The starting design was a 63-residue minibinder that laid two helices and their connecting loop against a 2'-5' RNA ligase from Parvarchaeum. The structures and binding effects described here come from computation, not from laboratory measurement.

Target sequence: MNRYFIAVEIPEKTKEDIFSFFYKKLDKKITGKFVDKEKLHITLLFLGDFEIKKELIDFIKEMKFSIPINIKGIGAFPSIKNPKTIYARVHGNLNEHYEKLCSFLSMKKESNFTPHVTLCRAKQVIDKIDEKEFESNDFSFIADSLHIFNSDFSNYYRII

Starting binder: RLSAEGQEFLDKHEDEFFDVWLIQEESYPGFESEEDYEEAELKAFLEFAAEYLPPETIERFLQ

Predicted complex (target, then binder):
Amino acid sequence: MNRYFIAVEIPEKTKEDIFSFFYKKLDKKITGKFVDKEKLHITLLFLGDFEIKKELIDFIKEMKFSIPINIKGIGAFPSIKNPKTIYARVHGNLNEHYEKLCSFLSMKKESNFTPHVTLCRAKQVIDKIDEKEFESNDFSFIADSLHIFNSDFSNYYRII
Amino acid sequence: RLSAEGQEFLDKHEDEFFDVWLIQEESYPGFESEEDYEEAELKAFLEFAAEYLPPETIERFLQ
């Protein structure tokens, strides 16, 4: 079963920065499953077991943009007080590209699309998470391309 | 909502499922309640389990 998704790649330096800053702090706060550093990314759209047509590939390759991305702060689903999925907050305007993808694929546009970098799934909270601990540093890069990945149970495979 | 049989399967496959879930949850803009998050996660788990198990077994995973 294929698990395709469309995402911004995070530069290796920024992945190292995220790993060094967020993971060390979170390991003291929760037990759970952390996303391997090499797998860190910003998803725009999850496709799942989807037929990847040439028209989509061409559409993505022809999207030209240059968007400043800043990674600062922490969030959680459903909430920081009951954190099950923990993520780094992404600051940067990816909404236009998200909406173009949804329109091209005839998929529902969510009105509150919020790009983020998923860090871990928490099984147990050991110590209370204070959001201010994660606001002392930030990390920036320029996003200029979208990519399609496929995921199996252990690995991500870049398709384009 | 997950039965004891369903929970046992999840416990056995937890790492594999969480790899899947951590990608799929990114397609949600957010979760307004704990119940909304749990419902989305349960749906993703049942779809994951369907790769291993027939539909009649999956039906026993729900209470």

The binder's first helix crossed the target's strands, meeting hydrophobic Phe5 and Phe46 and basic Lys33 and Arg121. Its loop lay near the target's Asn112, and its second helix reached the target's Phe77, Pro78 and Phe153. Each trial changed the parent, meaning the best design so far.

Trial 1 made the replacements I23L and Y28H. The binder's Ile23 had packed against the target's Phe5, Phe46 and Tyr156, while Tyr28, in the loop, had no steady contact. The variant was predicted to bring no gain and no loss, so the parent stayed. Leu23 kept both phenylalanines, suggesting that either aliphatic shape suited them, and His28 found no lasting partner.

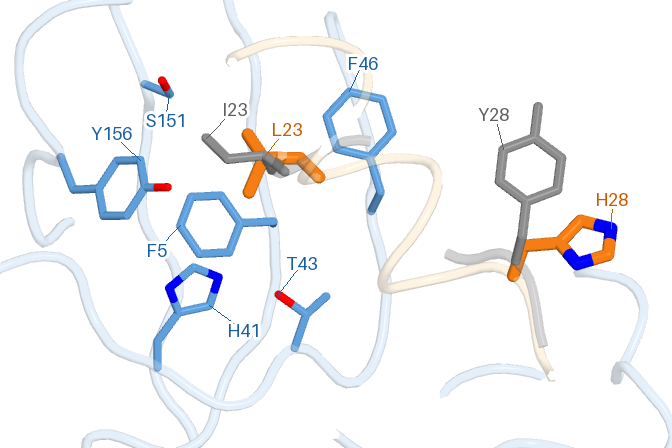
I23L and Y28H near target Phe5, Phe46 and Tyr156, with old side chains gray, new ones orange and target residues blue. Only one of the repeated predictions is pictured each time, with dashes for its possible hydrogen bonds; some don't hold up in repeat predictions, and the text doesn't count them.

Trial 2 combined I23L, E25N, E26G and P29G. Ile23 sat as before, Glu25 had touched the target's Phe77, Thr85 and Thr118, Glu26 had hydrogen-bonded to its His41, Thr43 and Thr118, and Pro29 had rested on its Glu110 and Asn112. The change helped predicted binding, and all four replacements entered the parent. The backbones of Asn25 and Gly26 now bonded to target His116, and Gly29 paired with the backbone of target Asn112. Glycine's flexibility may have let the loop settle closer, though no single replacement could be credited.

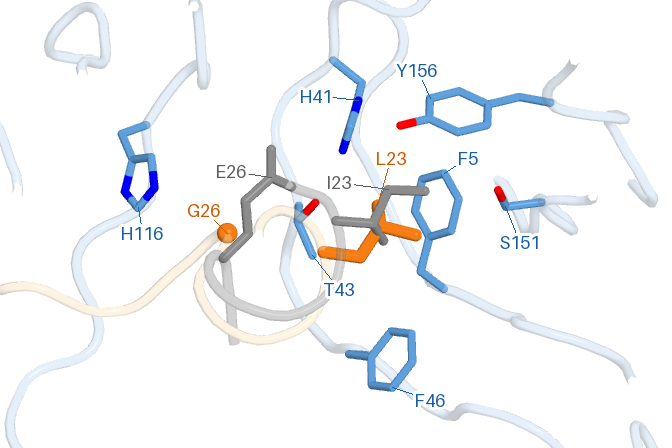
I23L and E26G near target Phe5, His41, Phe46 and His116.

Trial 3 tried E16S and Y37L. Glu16 had leaned on the target's Phe153, and Tyr37, in the second helix, on its Phe77, Pro78 and Lys84. Together they were predicted to make the binder far less potent and were discarded. No reliable pose emerged; perhaps the smaller side chains covered those surfaces poorly.

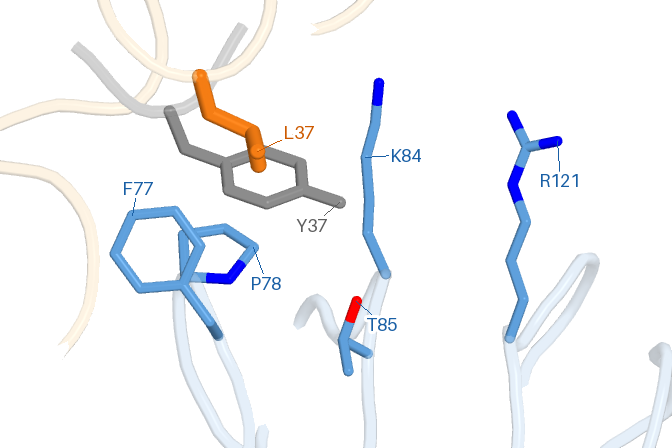
Y37L beside target Phe77, Pro78 and Lys84.

Trial 4 paired L23R with F31Q. Leu23 had contacted the target's Phe5 and Phe46, and the loop's Phe31 its Phe77. This variant was dropped, with much worse predicted binding. It could not be placed with confidence, plausibly because polar groups now faced two aromatic patches.

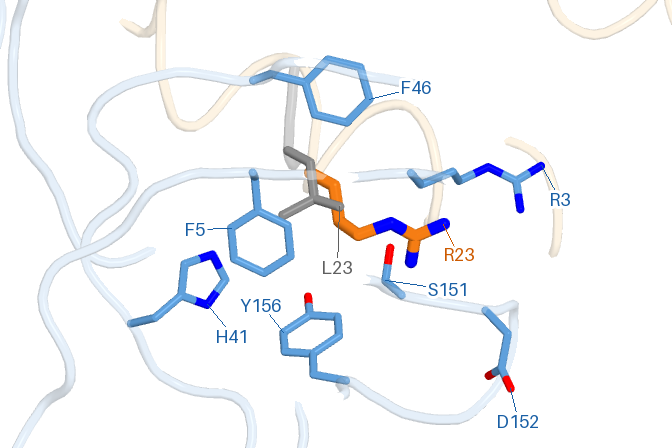
L23R near target Arg3, Phe5 and Phe46.

Trial 5 introduced F18W, V20H, Y28R and G29V. Phe18 had packed against the target's Cys120 and Arg121, Val20 against its Arg3, and Tyr28 against its Asn112, whose backbone Gly29 bonded. The change hurt predicted binding and was set aside. Trp18 lost target Cys120, His20 hydrogen-bonded to target Arg3, and Arg28 made only glancing contacts. Val29 gained packing around target Phe77 but gave up its backbone bond, which may have mattered more.

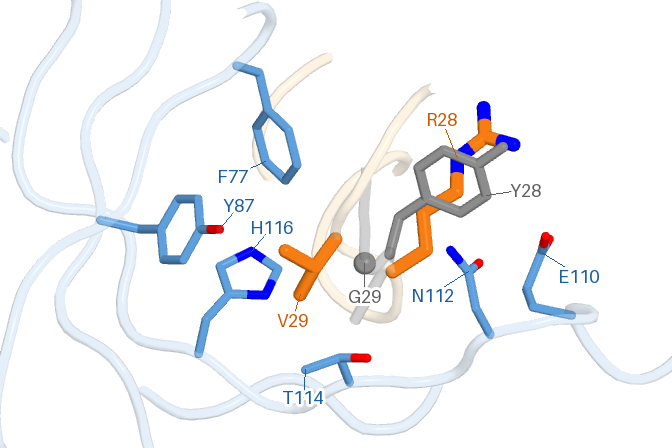
Y28R and G29V near target Phe77, Asn112, Thr114 and His116.

Trial 6 made V20I and F48Q. Val20 had rested against the target's Arg3, which Phe48, in the second helix, only grazed. The pair was expected to leave the binder much less potent and was not kept. Ile20 added target Phe153, Gln48 had no steady contact, and the binder's Tyr52 lost its bond to target Arg3. These shifts hardly explained so large a loss; Phe48 may have supported the binder's own fold.

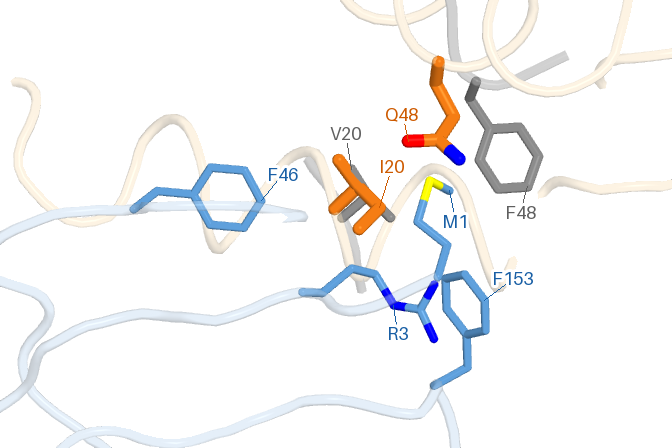
V20I and F48Q near target Arg3 and Phe153.

Trial 7 combined F18L, L22F, S27D and F31Y. Phe18 had touched the target's Cys120 and Arg121, Leu22 its Thr118, and Phe31 its Phe77, while Ser27 bonded to the backbones of its Leu44 and Thr114. The variant was dropped, as it was modelled to bind far worse. Leu18 lost target Cys120, Phe22 spread over more surface, and Tyr31 kept its partner. Asp27 shifted to target Leu45 and Phe46, and Asn25 released target His116, suggesting a dislodged loop.

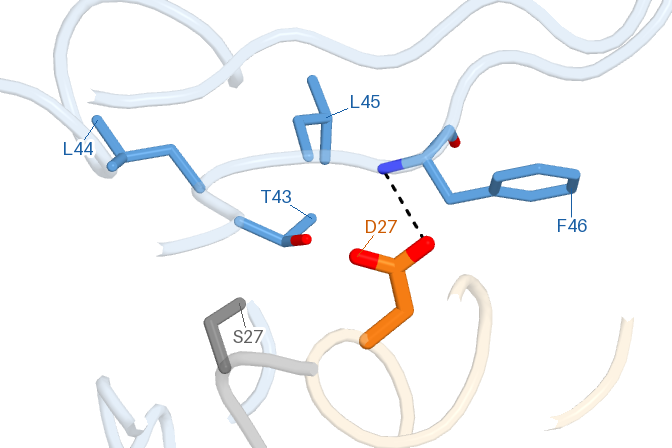
S27D near target Leu44, Leu45 and Phe46, with the old binder laid onto the new pose.

Trial 8 tested D15E and E16L in the first helix. Asp15 had formed a salt bridge with the target's Lys33, and Glu16 had lain against its Phe153. The change hurt predicted binding severely and was rejected. Glu15 lost the bridge, Leu16 moved to target Arg3 and Phe46, and the loop lost bonds to target His116 and Leu44. The helix had probably slipped, taking the loop along.

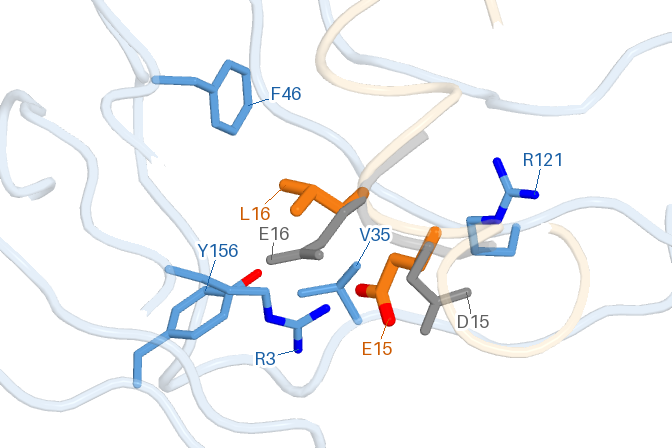
D15E and E16L near target Arg3, Val35 and Phe46, with the old binder laid onto the new pose.

Trial 9 made L10Y and Y28H. Leu10, in the first helix, had no steady contact, and Tyr28 had packed against the target's Asn112. The pair was predicted to make the binder more potent, and both were carried forward. Tyr10 hydrogen-bonded to target Arg121, as did the binder's Tyr37, while His28 only brushed the target. The new hydroxyl was a plausible cause, though it was not tested alone.

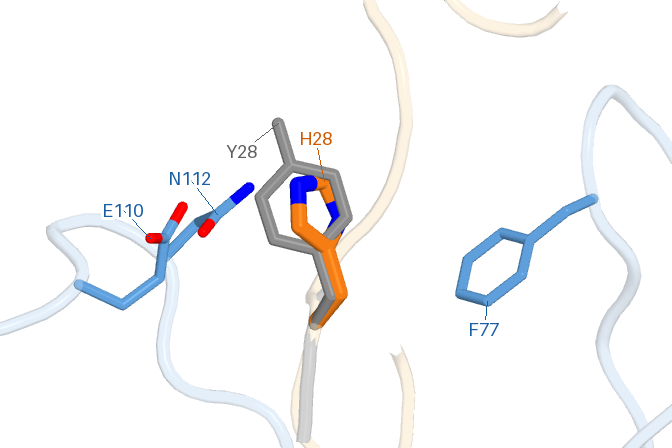
Y28H beside target Phe77, Glu110 and Asn112.

Trial 10 brought together D15Q, E16M, S27D and Y37V. Asp15 now bridged to the target's Lys123, Glu16 touched its Phe153, Ser27 held its Leu44 and Thr114 backbones, and Tyr37 covered its Phe77, Pro78 and Lys84. The variant was dropped for far worse predicted binding. With no credible pose and several anchors altered at once, the cause could not be assigned.

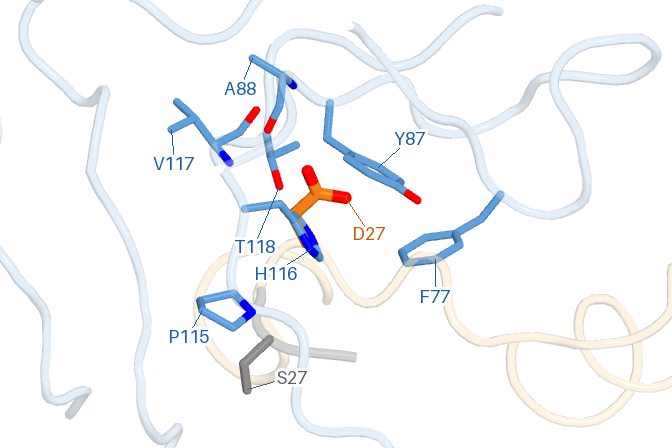
S27D near target Pro115, His116 and Thr118, with the variant laid onto the parent's pose.

Trial 11 tried G26D, F31Y, E34Q and Y37F. Gly26 had bonded to the target's His116, Phe31 had touched its Phe77, Glu34 had bonded to its Asn82, and Tyr37 to its Arg121. The change sharply hurt predicted binding, leaving the parent in place. Tyr31 and Gln34 kept their main partners, and Phe37 kept its packing without the bond. Asp26 turned to target His41 and Thr118, and the loop's bonds to target His116 and Leu44 disappeared, a likely source of the loss.

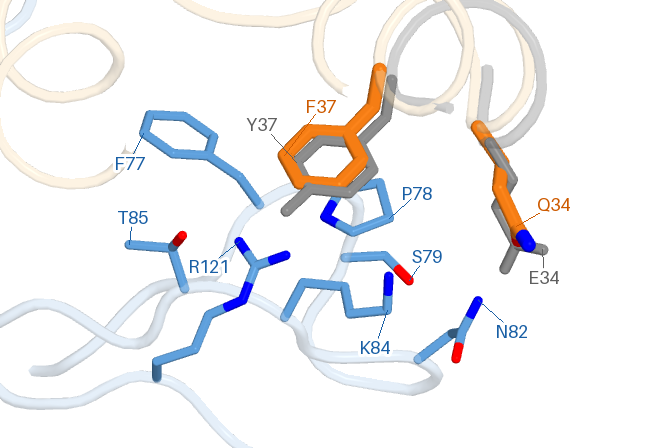
Y37F and E34Q near target Phe77, Pro78, Asn82 and Arg121.

Trial 12 made Y10F and G29P. Tyr10 had hydrogen-bonded to the target's Arg121, and Gly29 to the backbone of its Asn112. These were expected to render the binder less potent and were not adopted. Both bonds vanished, and either might have mattered: phenylalanine lacks the hydroxyl, and proline has no backbone NH to donate.

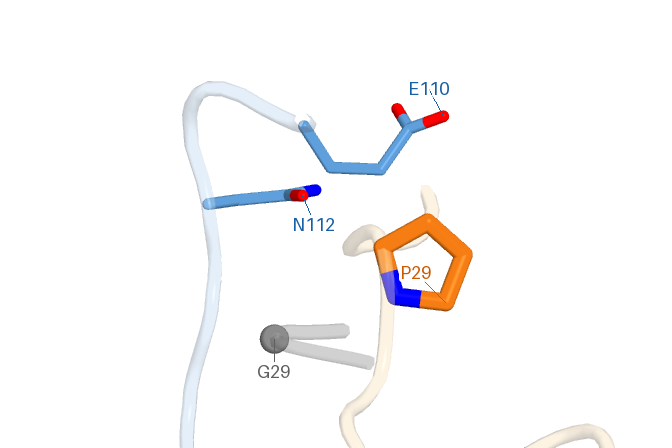
G29P near target Glu110 and Asn112, with the old binder laid onto the new pose.

Trial 13 paired D19E with L22Q in the first helix. Asp19 had bridged to the target's Lys33 and touched its Phe153, and Leu22 had packed against its Thr118. The variant was a keeper, predicted to bind better, and became the parent. Glu19 bridged to target Lys39 instead, while Gln22 added a hydrogen bond to target Tyr156, both retaining their packing. Longer polar side chains apparently suited this partly polar surface.

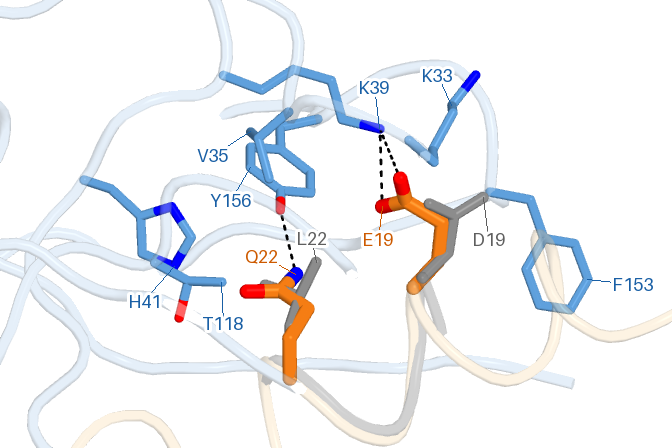
D19E and L22Q near target Lys33, Lys39, Thr118 and Tyr156.

Trial 14 tested E34D and Y37F. Glu34 had contacted the target's Pro78 and Asn82, and Tyr37 had bonded to its Arg121 while covering its Phe77, Pro78 and Lys84. The change was about neutral for predicted binding, so the parent stood. Asp34 still bonded to target Asn82, and Phe37 lost only the hydrogen bond. The ring therefore seemed more important than the hydroxyl, and Y37F was unlikely to explain trial 11.

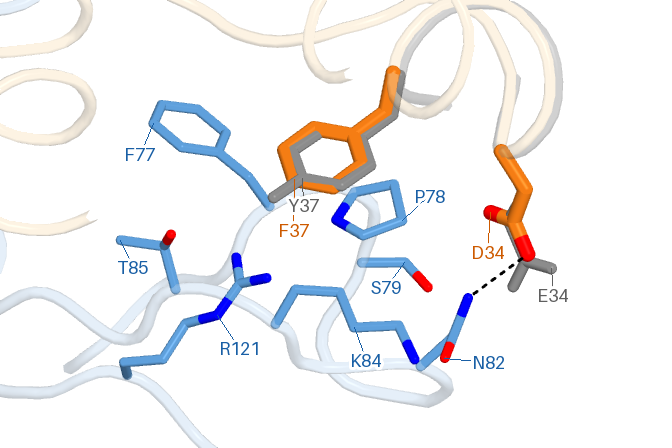
Y37F and E34D near target Phe77, Pro78, Asn82 and Lys84.

Trial 15 made Y10W and L23M. Tyr10 had bonded to the target's Arg121, and Leu23 had sat against its Phe5 and Phe46. The pair was computed to make the binder far less potent and was discarded. Trp10 scarcely reached the arginine, Met23 spread to target Arg3 and Ser151, and His28 lost a hold on target Glu110. The extra packing apparently could not offset the lost bonds.

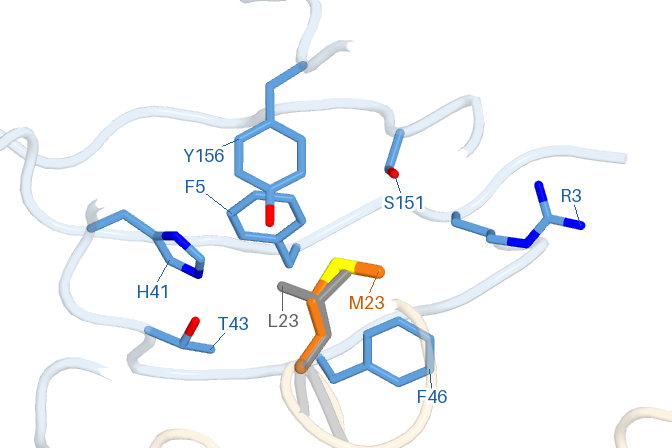
L23M among target Arg3, Phe5, Phe46 and Ser151.

Trial 16 combined E16M and L23Y. Glu16 had touched the target's Phe153, and Leu23 its Phe5 and Phe46. The variant was dropped, with far weaker predicted binding. The binder took a different pose, with Met16 at target Arg3 and Phe46 and Tyr23 near target Thr43 and His116. Tyrosine may have been too bulky for leucine's site.

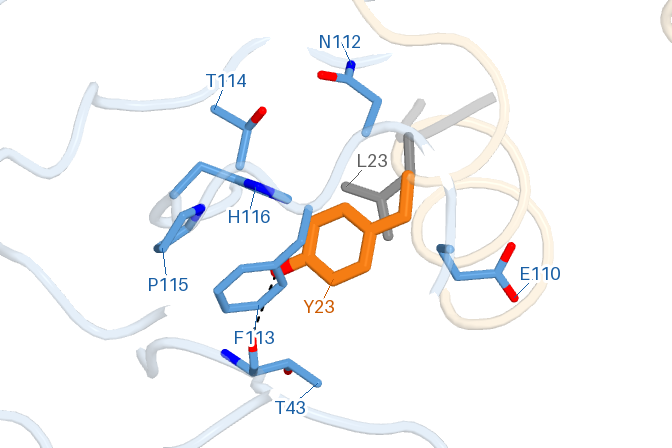
L23Y near target Thr43, Phe113 and His116, with the old binder laid onto the new pose.

Trial 17 tried F18Y and G29P. Phe18 had nestled among the target's Thr85, Thr118, Cys120 and Arg121, and Gly29 had bonded to its Asn112. The change hurt predicted binding and was not retained. Tyr18 kept only the arginine, Tyr10 lost its bond to it, and Pro29 merely rested on the asparagine. A poorly accommodated hydroxyl or the missing backbone bond could have been responsible.

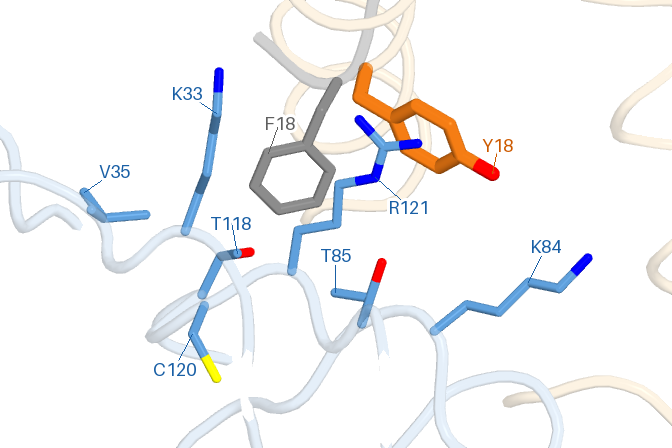
F18Y near target Thr85, Thr118, Cys120 and Arg121.

Trial 18 made L23W and E34K. Leu23 had packed against the target's Phe5 and Phe46, and Glu34 against its Pro78 and Asn82. The pair was predicted to leave the binder much less potent and was rejected. No trustworthy pose formed. Tryptophan may have overfilled the site, or lysine may have been repelled by target Lys84.

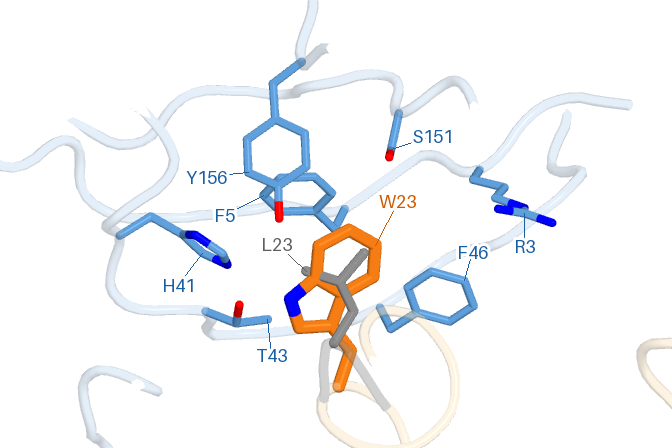
L23W near target Phe5, Phe46 and Tyr156.

The best design overall came from trial 13 and carried L10Y, D19E, L22Q, I23L, E25N, E26G, Y28H and P29G. It was predicted to bind far better than the start, with a confidently modelled interface.

Final binder: RLSAEGQEFYDKHEDEFFEVWQLQNGSHGGFESEEDYEEAELKAFLEFAAEYLPPETIERFLQ

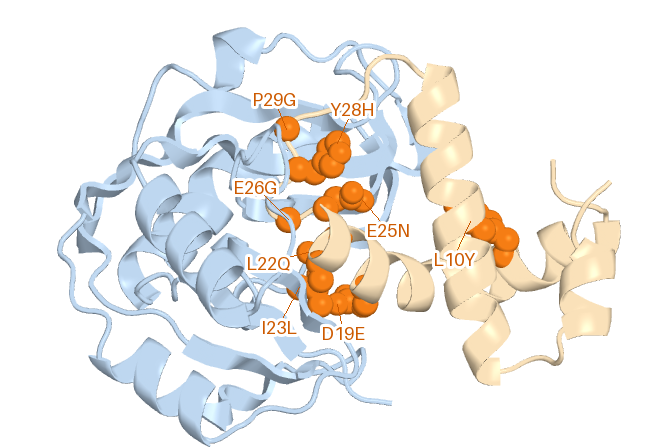
The final complex, with the target pale blue, the binder pale orange and side chains that differ from the start as orange spheres.

Because replacements came in groups, the lessons were inferences. The predictions favored a hydrophobic center on the binder: leucine or isoleucine at 23 against target Phe5 and Phe46, Phe18 against target Cys120 and Arg121, and aromatic rings at 31 and 37 against target Phe77. They favored a close-lying loop, with Gly26, Ser27 and Gly29 bonding to the target's backbone at His116, Leu44, Thr114 and Asn112. Around these they favored polar partners: Tyr10 for target Arg121, Asp15 and Glu19 for target lysines, and Gln22 for target Tyr156.

The predictions went against variants with long, aromatic or charged side chains at 23, aspartate at 26 or 27, valine or proline at 29, a nonaromatic residue at 37, or replacements of Glu16 or Phe48. Added packing generally did not rescue a design whose loop had lost its backbone bonds.